User: The target is a DUF4232 domain-containing protein from Streptomyces hygroscopicus: MGIAADVSASARRCTTRQLEASWASETGPDMNNDGQQTVLVMLKNTGSADCSMVGFPGVQLQTAHGETWDLRRDNEKPRPVTVSPGEQVAFDITFLASTRDDDRKFAPDQVVITPPNERRNLVLDWPYGGALLDQSGATRPGTFIGPVNAAM

The starting design is a 69-residue minibinder: QKLSLSRLRYILNNMKEDYDWFKSEYEKNGESLSEEMSKEFFDQFEEDYLEGKKILEKAIKKAEKKKKQ

Predicted starting complex, target first:
Amino acid sequence: MGIAADVSASARRCTTRQLEASWASETGPDMNNDGQQTVLVMLKNTGSADCSMVGFPGVQLQTAHGETWDLRRDNEKPRPVTVSPGEQVAFDITFLASTRDDDRKFAPDQVVITPPNERRNLVLDWPYGGALLDQSGATRPGTFIGPVNAAM
Amino acid sequence: QKLSLSRLRYILNNMKEDYDWFKSEYEKNGESLSEEMSKEFFDQFEEDYLEGKKILEKAIKKAEKKKKQ
């Protein structure tokens, strides 16, 4: 019988090297609708031990031309989660799709993700095409990320 | 690859916001905050944050010197 006496004993923090990012396969935004859209990013624990995660990832959108946009966090309070090997957590990216000719557009090519309290990045290709309404200069954008939460 | 000054500041600010929130909640609620928020968890979380902060602040200072040149 081990010394797992403390139910609240923490697993070590999930590190970038233990994580694999992917897009949720069953949900996609309507890039032809200029309303607010939400997509899900999954972070899978590919390690051999439980790890814990709490907070907001850092998310930077990049165009094919090297333009960057660091997304702001929403107001949701983060909660710690423990991720067993092979299990996942998720976070939302919320944005406005851009469909009008006179919009200032940001066409993402890659998404650079820094897991909470980590300094190394995960990189995903943007799979949805289209463009976002460029709110990189706004003080209260309709574009933001949510904290990591237990998936499904 | 080296991160830009703005990216370094973004990462540091994101870490600081999470840390400030949890430090405040831990001081108010202690271990009742969640199953995973023990004293041991918070101490490790704080230590990790302070180490990461030191590393990022050093990188930021270096990047700021290059911009002034």

Where does it sit?

Reply: It lies across target strands and loops. Binder helix 1 meets the target around Phe56, Gln60, Asp70 and Arg73, while helix 2 reaches Val54, Arg13 and Arg119. All structures and effects on binding here are computed, not measured.

User: What does mutating binder Ser6 to Phe do?

Reply: It is predicted to be deleterious. Ser6, in helix 1, only grazes target Asp70, and the mutant cannot be placed reliably. A hydrophobic ring may suit that polar edge poorly. The parent, meaning the best design so far, stays unchanged.

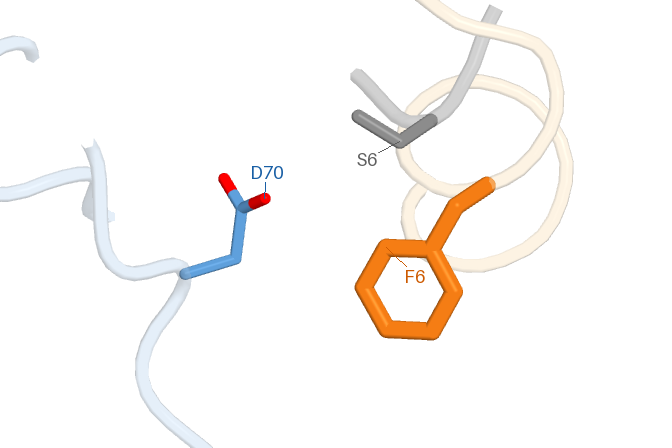
Ser6 to Phe near target Asp70, with the old side chain gray, the new one orange and target residues blue. Only one of the repeated predictions is pictured each time, with dashes for its possible hydrogen bonds; a bond that most other predictions lack is treated as absent in the text.

User: And Gln44 to Tyr, in helix 2?

Reply: This is computed to be strongly favorable. Gln44 has no lasting target contact, whereas tyrosine rests against target Ser10 and Arg12, possibly extending the interface. This mutant becomes the parent.

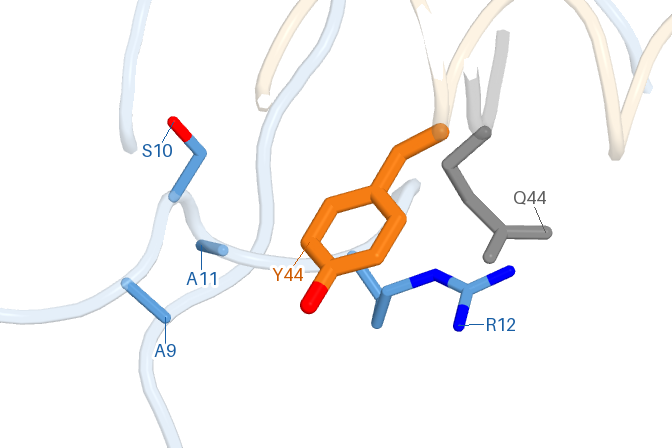
Gln44 to Tyr, with target Ser10 and Arg12.

User: What about Tyr44 to Phe?

Reply: The mutation is predicted to be strongly deleterious. Tyrosine lies against target Ser10 and Arg12, but without its hydroxyl no dependable complex emerges. That suggests a polar group matters here.

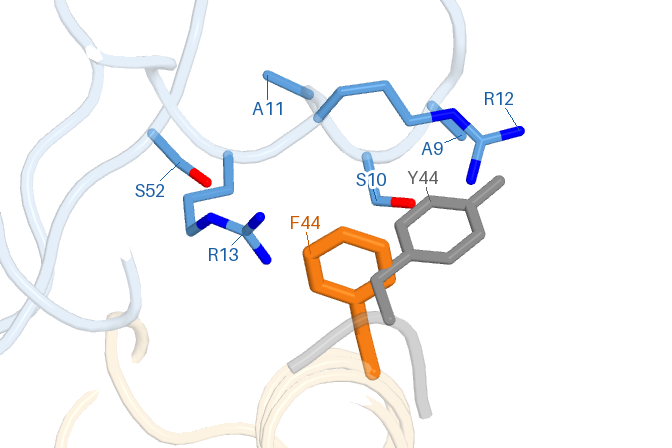
Tyr44 to Phe, with target Ser10, Arg12 and Arg13.

User: How does Phe22 to Glu fare?

Reply: It is computed to be highly unfavorable. This helix 1 ring covers target Val54 and Pro80, and the mutant's placement is uncertain. A carboxylate is probably costly to bury against those nonpolar side chains.

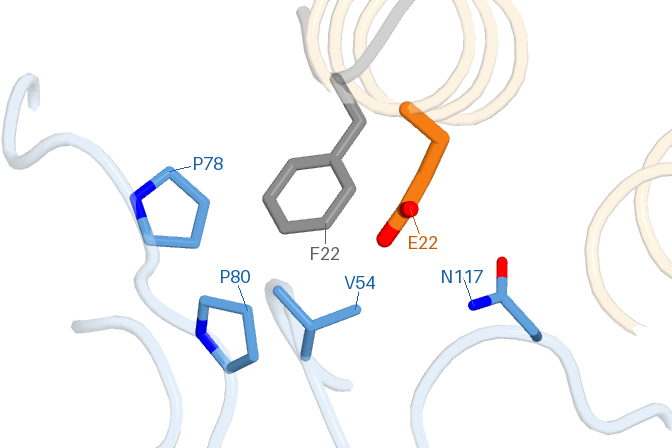
Phe22 to Glu, with target Val54, Pro78 and Pro80.

User: And Tyr44 to Asn?

Reply: Asparagine is predicted to be neutral, although it only brushes target Ser10 and Arg12, where tyrosine packs. Polarity alone cannot be the answer, since glutamine does much worse. The contacts leave this pattern unexplained, and Tyr44 stays.

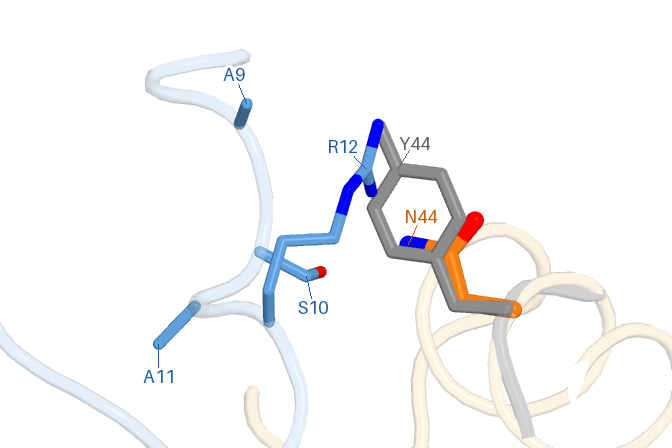
Tyr44 to Asn, beside target Ser10 and Arg12.

User: What happens with Phe45 to Leu?

Reply: That is predicted to be severely deleterious. Phe45, in helix 2, sits against target Val54, and with leucine no convincing arrangement is found. Leucine is also hydrophobic, so the ring's size or shape likely matters.

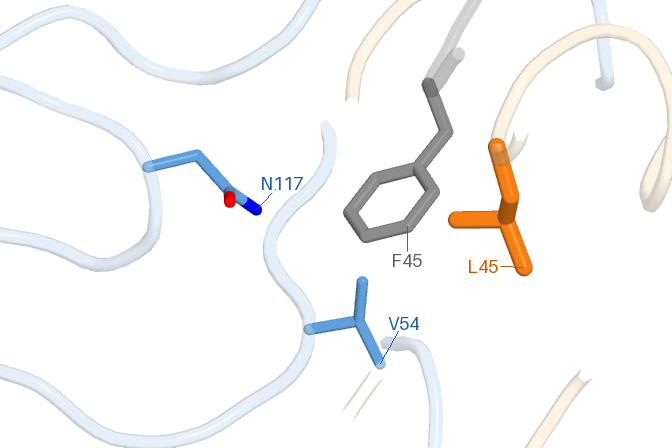
Phe45 to Leu, with target Val54 and Asn117.

User: Trp21 to Phe, in helix 1?

Reply: The swap is predicted to be neutral. Either ring lies against target Lys77 and Pro78, so the smaller one appears sufficient. The parent keeps tryptophan.

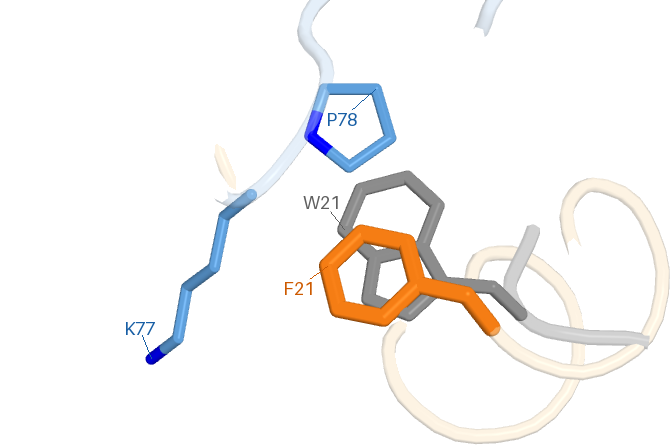
Trp21 to Phe, with target Lys77 and Pro78.

User: What does Glu47 to Asp do?

Reply: Shortening this helix 2 side chain is computed to be unfavorable. Glutamate forms a salt bridge with target Arg12, which aspartate apparently cannot reach. New hydrogen bonds, from binder Tyr44 to the target's Arg13 backbone and binder Asp48 to target Asn117, do not seem to compensate.

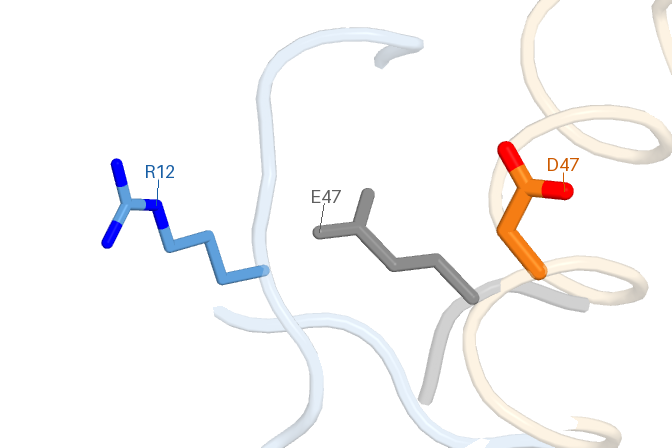
Glu47 to Asp, near target Arg12.

User: And Glu17 to Asp, in helix 1?

Reply: It is predicted to be deleterious. Aspartate keeps the salt bridge to target Arg73 but loses glutamate's packing against it. Binder Asn14 also loses hydrogen bonds to target Arg73 and the Phe56 backbone. These losses may outweigh binder Phe22's new contact with target Arg79.

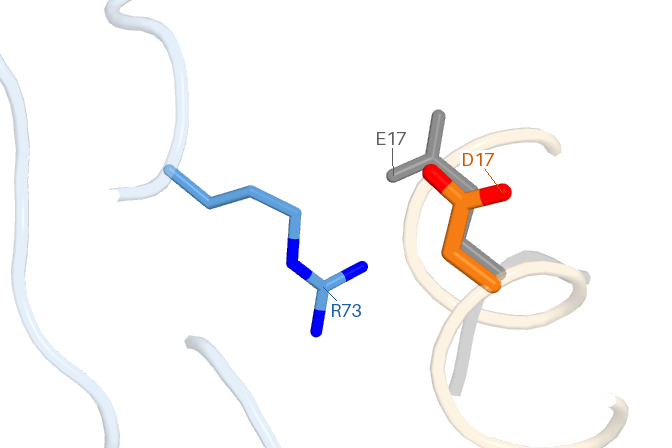
Glu17 to Asp, beside target Arg73.

User: How about Trp21 to Leu?

Reply: Leucine is computed to be unfavorable. It still meets target Lys77 and Pro78, and binder Glu25 gains contact with that lysine, so the contacts offer no clear cause. A flat ring may cover the proline better than a branched chain.

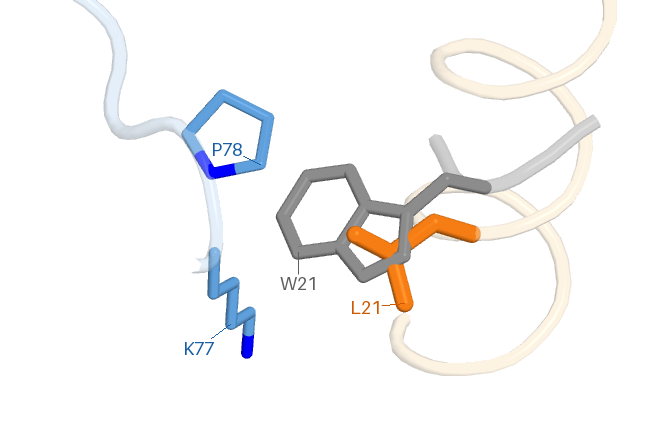
Trp21 to Leu, with target Lys77 and Pro78.

User: Gly52 to Asp, in helix 2?

Reply: This mutation is predicted to be beneficial. Glycine hardly reaches target Arg119, while aspartate lies against it and forms salt bridges with it and target Arg13. That attraction plausibly outweighs repulsion from nearby target Glu118.

Elsewhere, binder Ile11 shifts from target Thr114 to Arg119, binder Trp21 gains target Val54, and binder Glu40 gains target Ala11, while binder Phe22 and Phe41 leave target Pro80. Asp52 joins Tyr44 in the parent.

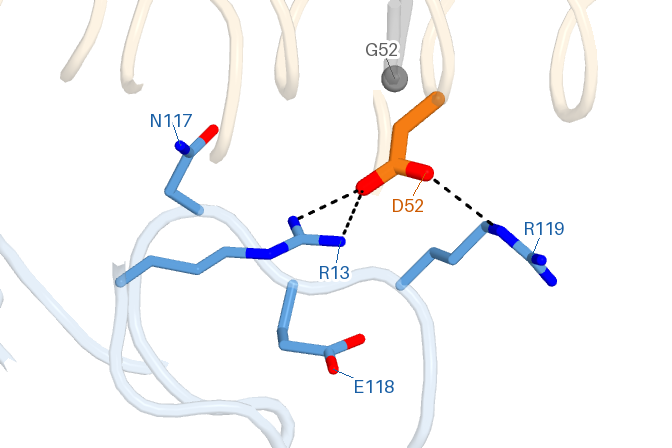
Gly52 to Asp, with target Arg13, Glu118 and Arg119.

User: What about Arg7 to Trp, in helix 1?

Reply: It is computed to be favorable. Arginine touches target Gln60, pairs with Asp70 and hydrogen-bonds to Thr114. Tryptophan instead spreads over target Gly58, Val59, Gln60, Asp70, Val112 and Thr114, so covering these strands seems worth more than the polar links.

Binder Asn14 also gains a hydrogen bond to the target's Pro57 backbone and binder Met15 reaches target Arg119, though binder Tyr10 loses its packing against target Val59. Trp7 is carried forward.

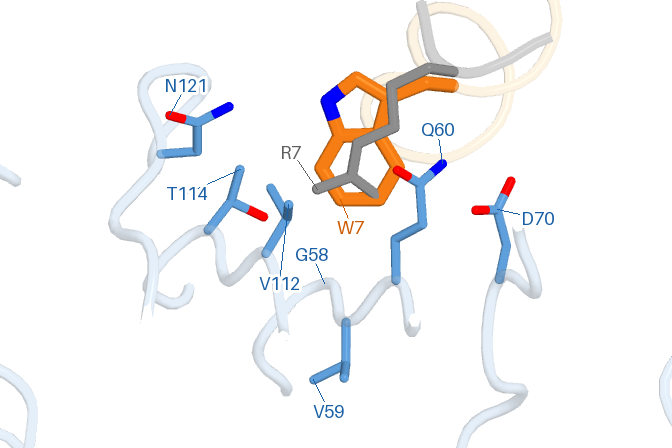
Arg7 to Trp, with target Gln60, Asp70, Val112 and Thr114.

User: And Trp21 to Tyr?

Reply: Tyrosine is predicted to be neutral. It keeps target Pro78 and trades Val54 for Lys77. Binder Phe22 gains target Pro78 and Pro80, while binder Met15 loses target Arg119. This fits a general preference for aromatic rings here, and Trp21 remains.

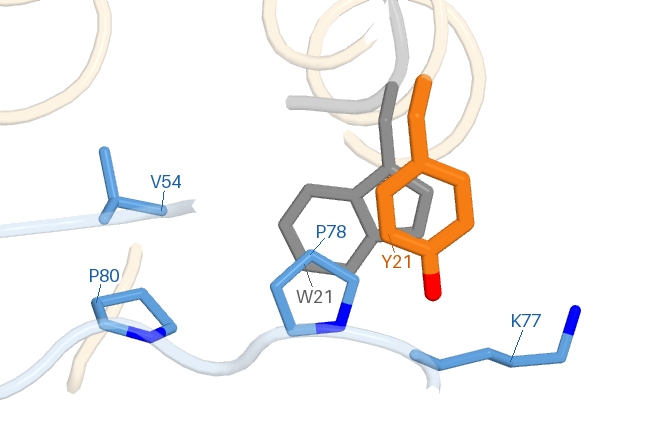
Trp21 to Tyr, with target Val54, Lys77 and Pro78.

User: Glu35 to Lys, in the binder's loop?

Reply: Reversing the charge is predicted to be neutral, probably because neither side chain makes a persistent contact with the target. The parent is unchanged.

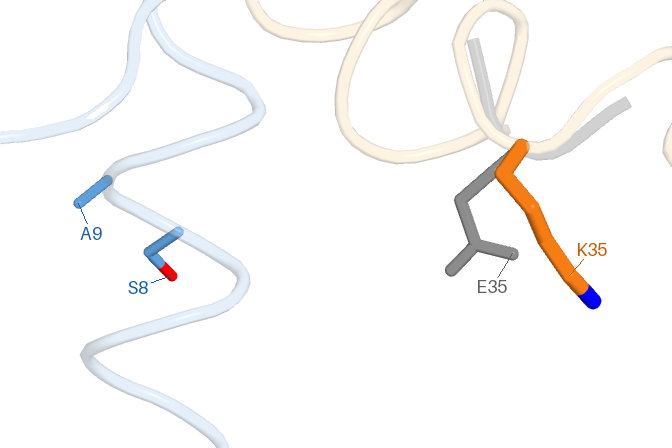
Glu35 to Lys, with target Ser8 and Ala9.

User: What does Met37 to Tyr do?

Reply: Its effect is computed to be negligible. Both side chains reach from the loop to target Pro80, and the ring finds no additional partner. Met37 stays.

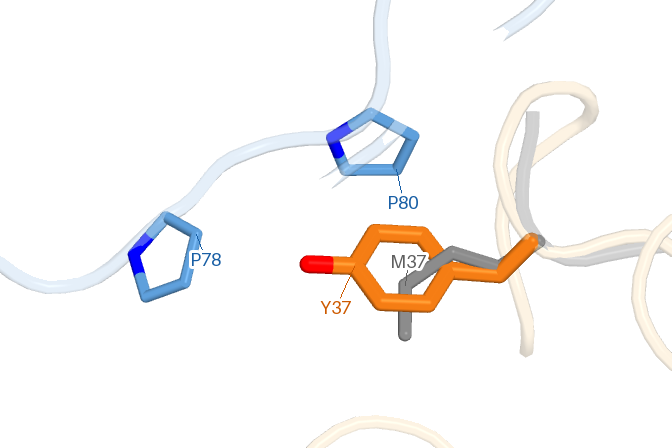
Met37 to Tyr, near target Pro78 and Pro80.

User: And Ser38 to Pro?

Reply: Proline is predicted to be neutral and is not kept. Neither loop residue steadily engages the target. The backbone of binder Phe45 gains a hydrogen bond to target Asn117, while binder Trp7 loses contact with target Asp70.

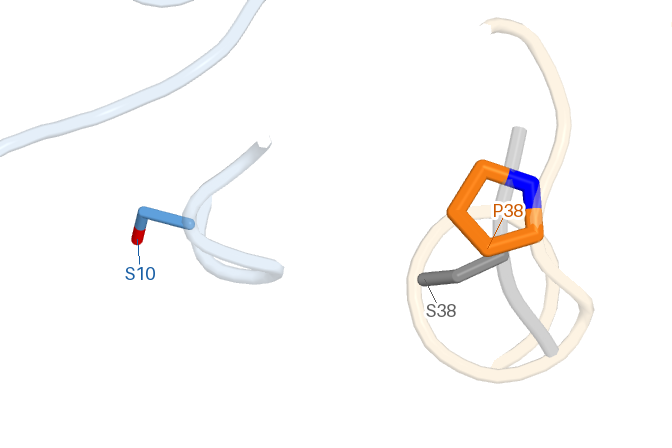
Ser38 to Pro, with target Ser10.

User: How does Ser6 to Lys fare?

Reply: It is predicted to be neutral, even though a glancing contact with target Asp70 becomes a salt bridge. At an interface edge, such a pair may barely repay the cost of displacing water. The parent retains serine.

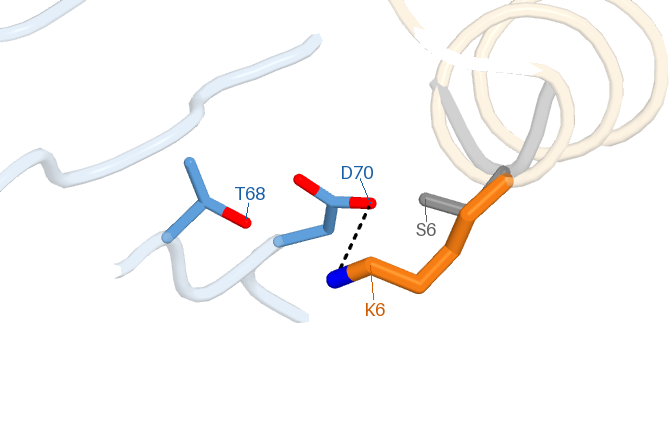
Ser6 to Lys, with target Thr68 and Asp70.

User: What about Asp52 to Gln?

Reply: The change is computed to be neutral. The salt bridges to target Arg13 and Arg119 go, but so does the like charge beside Glu118. Glutamine packs against target Asn117 and Arg119, hydrogen-bonding to the former's backbone and to the latter.

Binder Phe22 gains target Pro78 and Pro80, and binder Tyr44 gains target Ser10. Meanwhile binder Ile11 loses target Arg119, and binder Asn14 loses hydrogen bonds to target Phe56 and Arg73. These exchanges may cancel, and Asp52 stays.

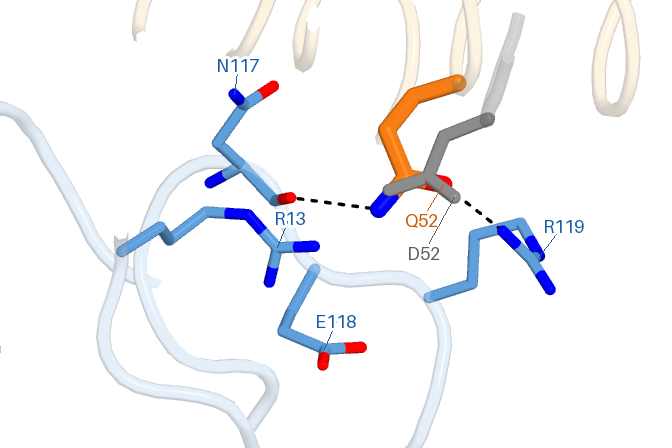
Asp52 to Gln, with target Arg13, Asn117, Glu118 and Arg119.

User: And Trp7 to Glu?

Reply: Glutamate is predicted to be strongly deleterious, leaving no trustworthy docked structure. It removes the ring covering the target's strands around Gln60 and Val112, and it may also repel target Asp70.

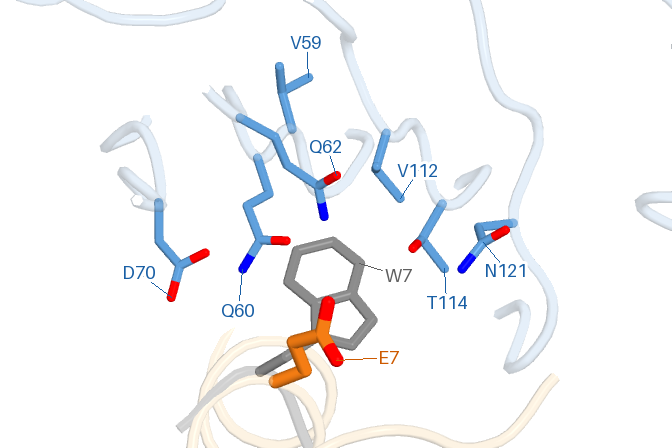
Trp7 to Glu, with target Gln60, Asp70 and Val112.

User: Which design is best overall?

Reply: The parent carrying Arg7 to Trp, Gln44 to Tyr and Gly52 to Asp is computed to be far more favorable than the start, with a confidently predicted interface.

Its sequence is: QKLSLSWLRYILNNMKEDYDWFKSEYEKNGESLSEEMSKEFFDYFEEDYLEDKKILEKAIKKAEKKKKQ

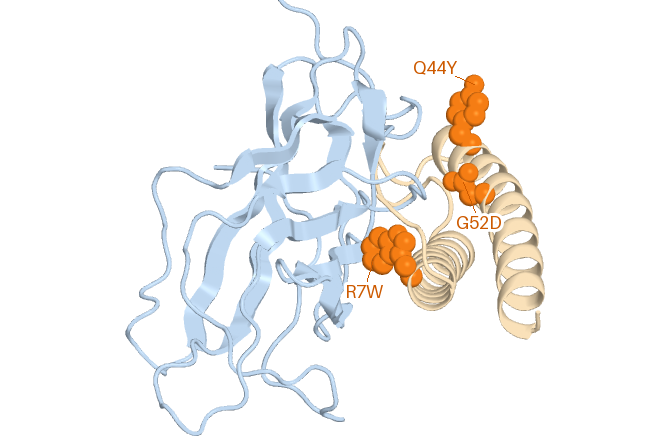
The final complex, with the target pale blue, the binder pale orange and side chains that differ from the start as orange spheres.

User: What does this target want from a binder?

Reply: The predictions favor aromatic packing: binder Trp7 across the target's strands, Phe22 and Phe45 against target Val54, and Trp, Phe or Tyr at binder position 21 beside target Pro78. At binder position 44, near target Arg12, they favor Tyr or Asn over Gln or Phe, for unclear reasons.

They also favor acidic or polar partners for the target's arginines: binder Glu17 for Arg73, and Asp or Gln at binder position 52 for Arg119. Glu is preferred to Asp at binder position 47, although its bridge to target Arg12 is absent from the final model. Binder Tyr10, Asn14 and Asp18 hydrogen-bond to the target's backbone, and binder Asp48 pairs with target Arg12 and Arg13, but no mutation tests them.

The mutations at binder loop positions 35, 37 and 38 make little computed difference. On the binder's helices, the predictions argue against Glu at 7 or 22, Leu at 21 or 45, Phe at 6 or 44, and shortening the glutamates at 17 or 47.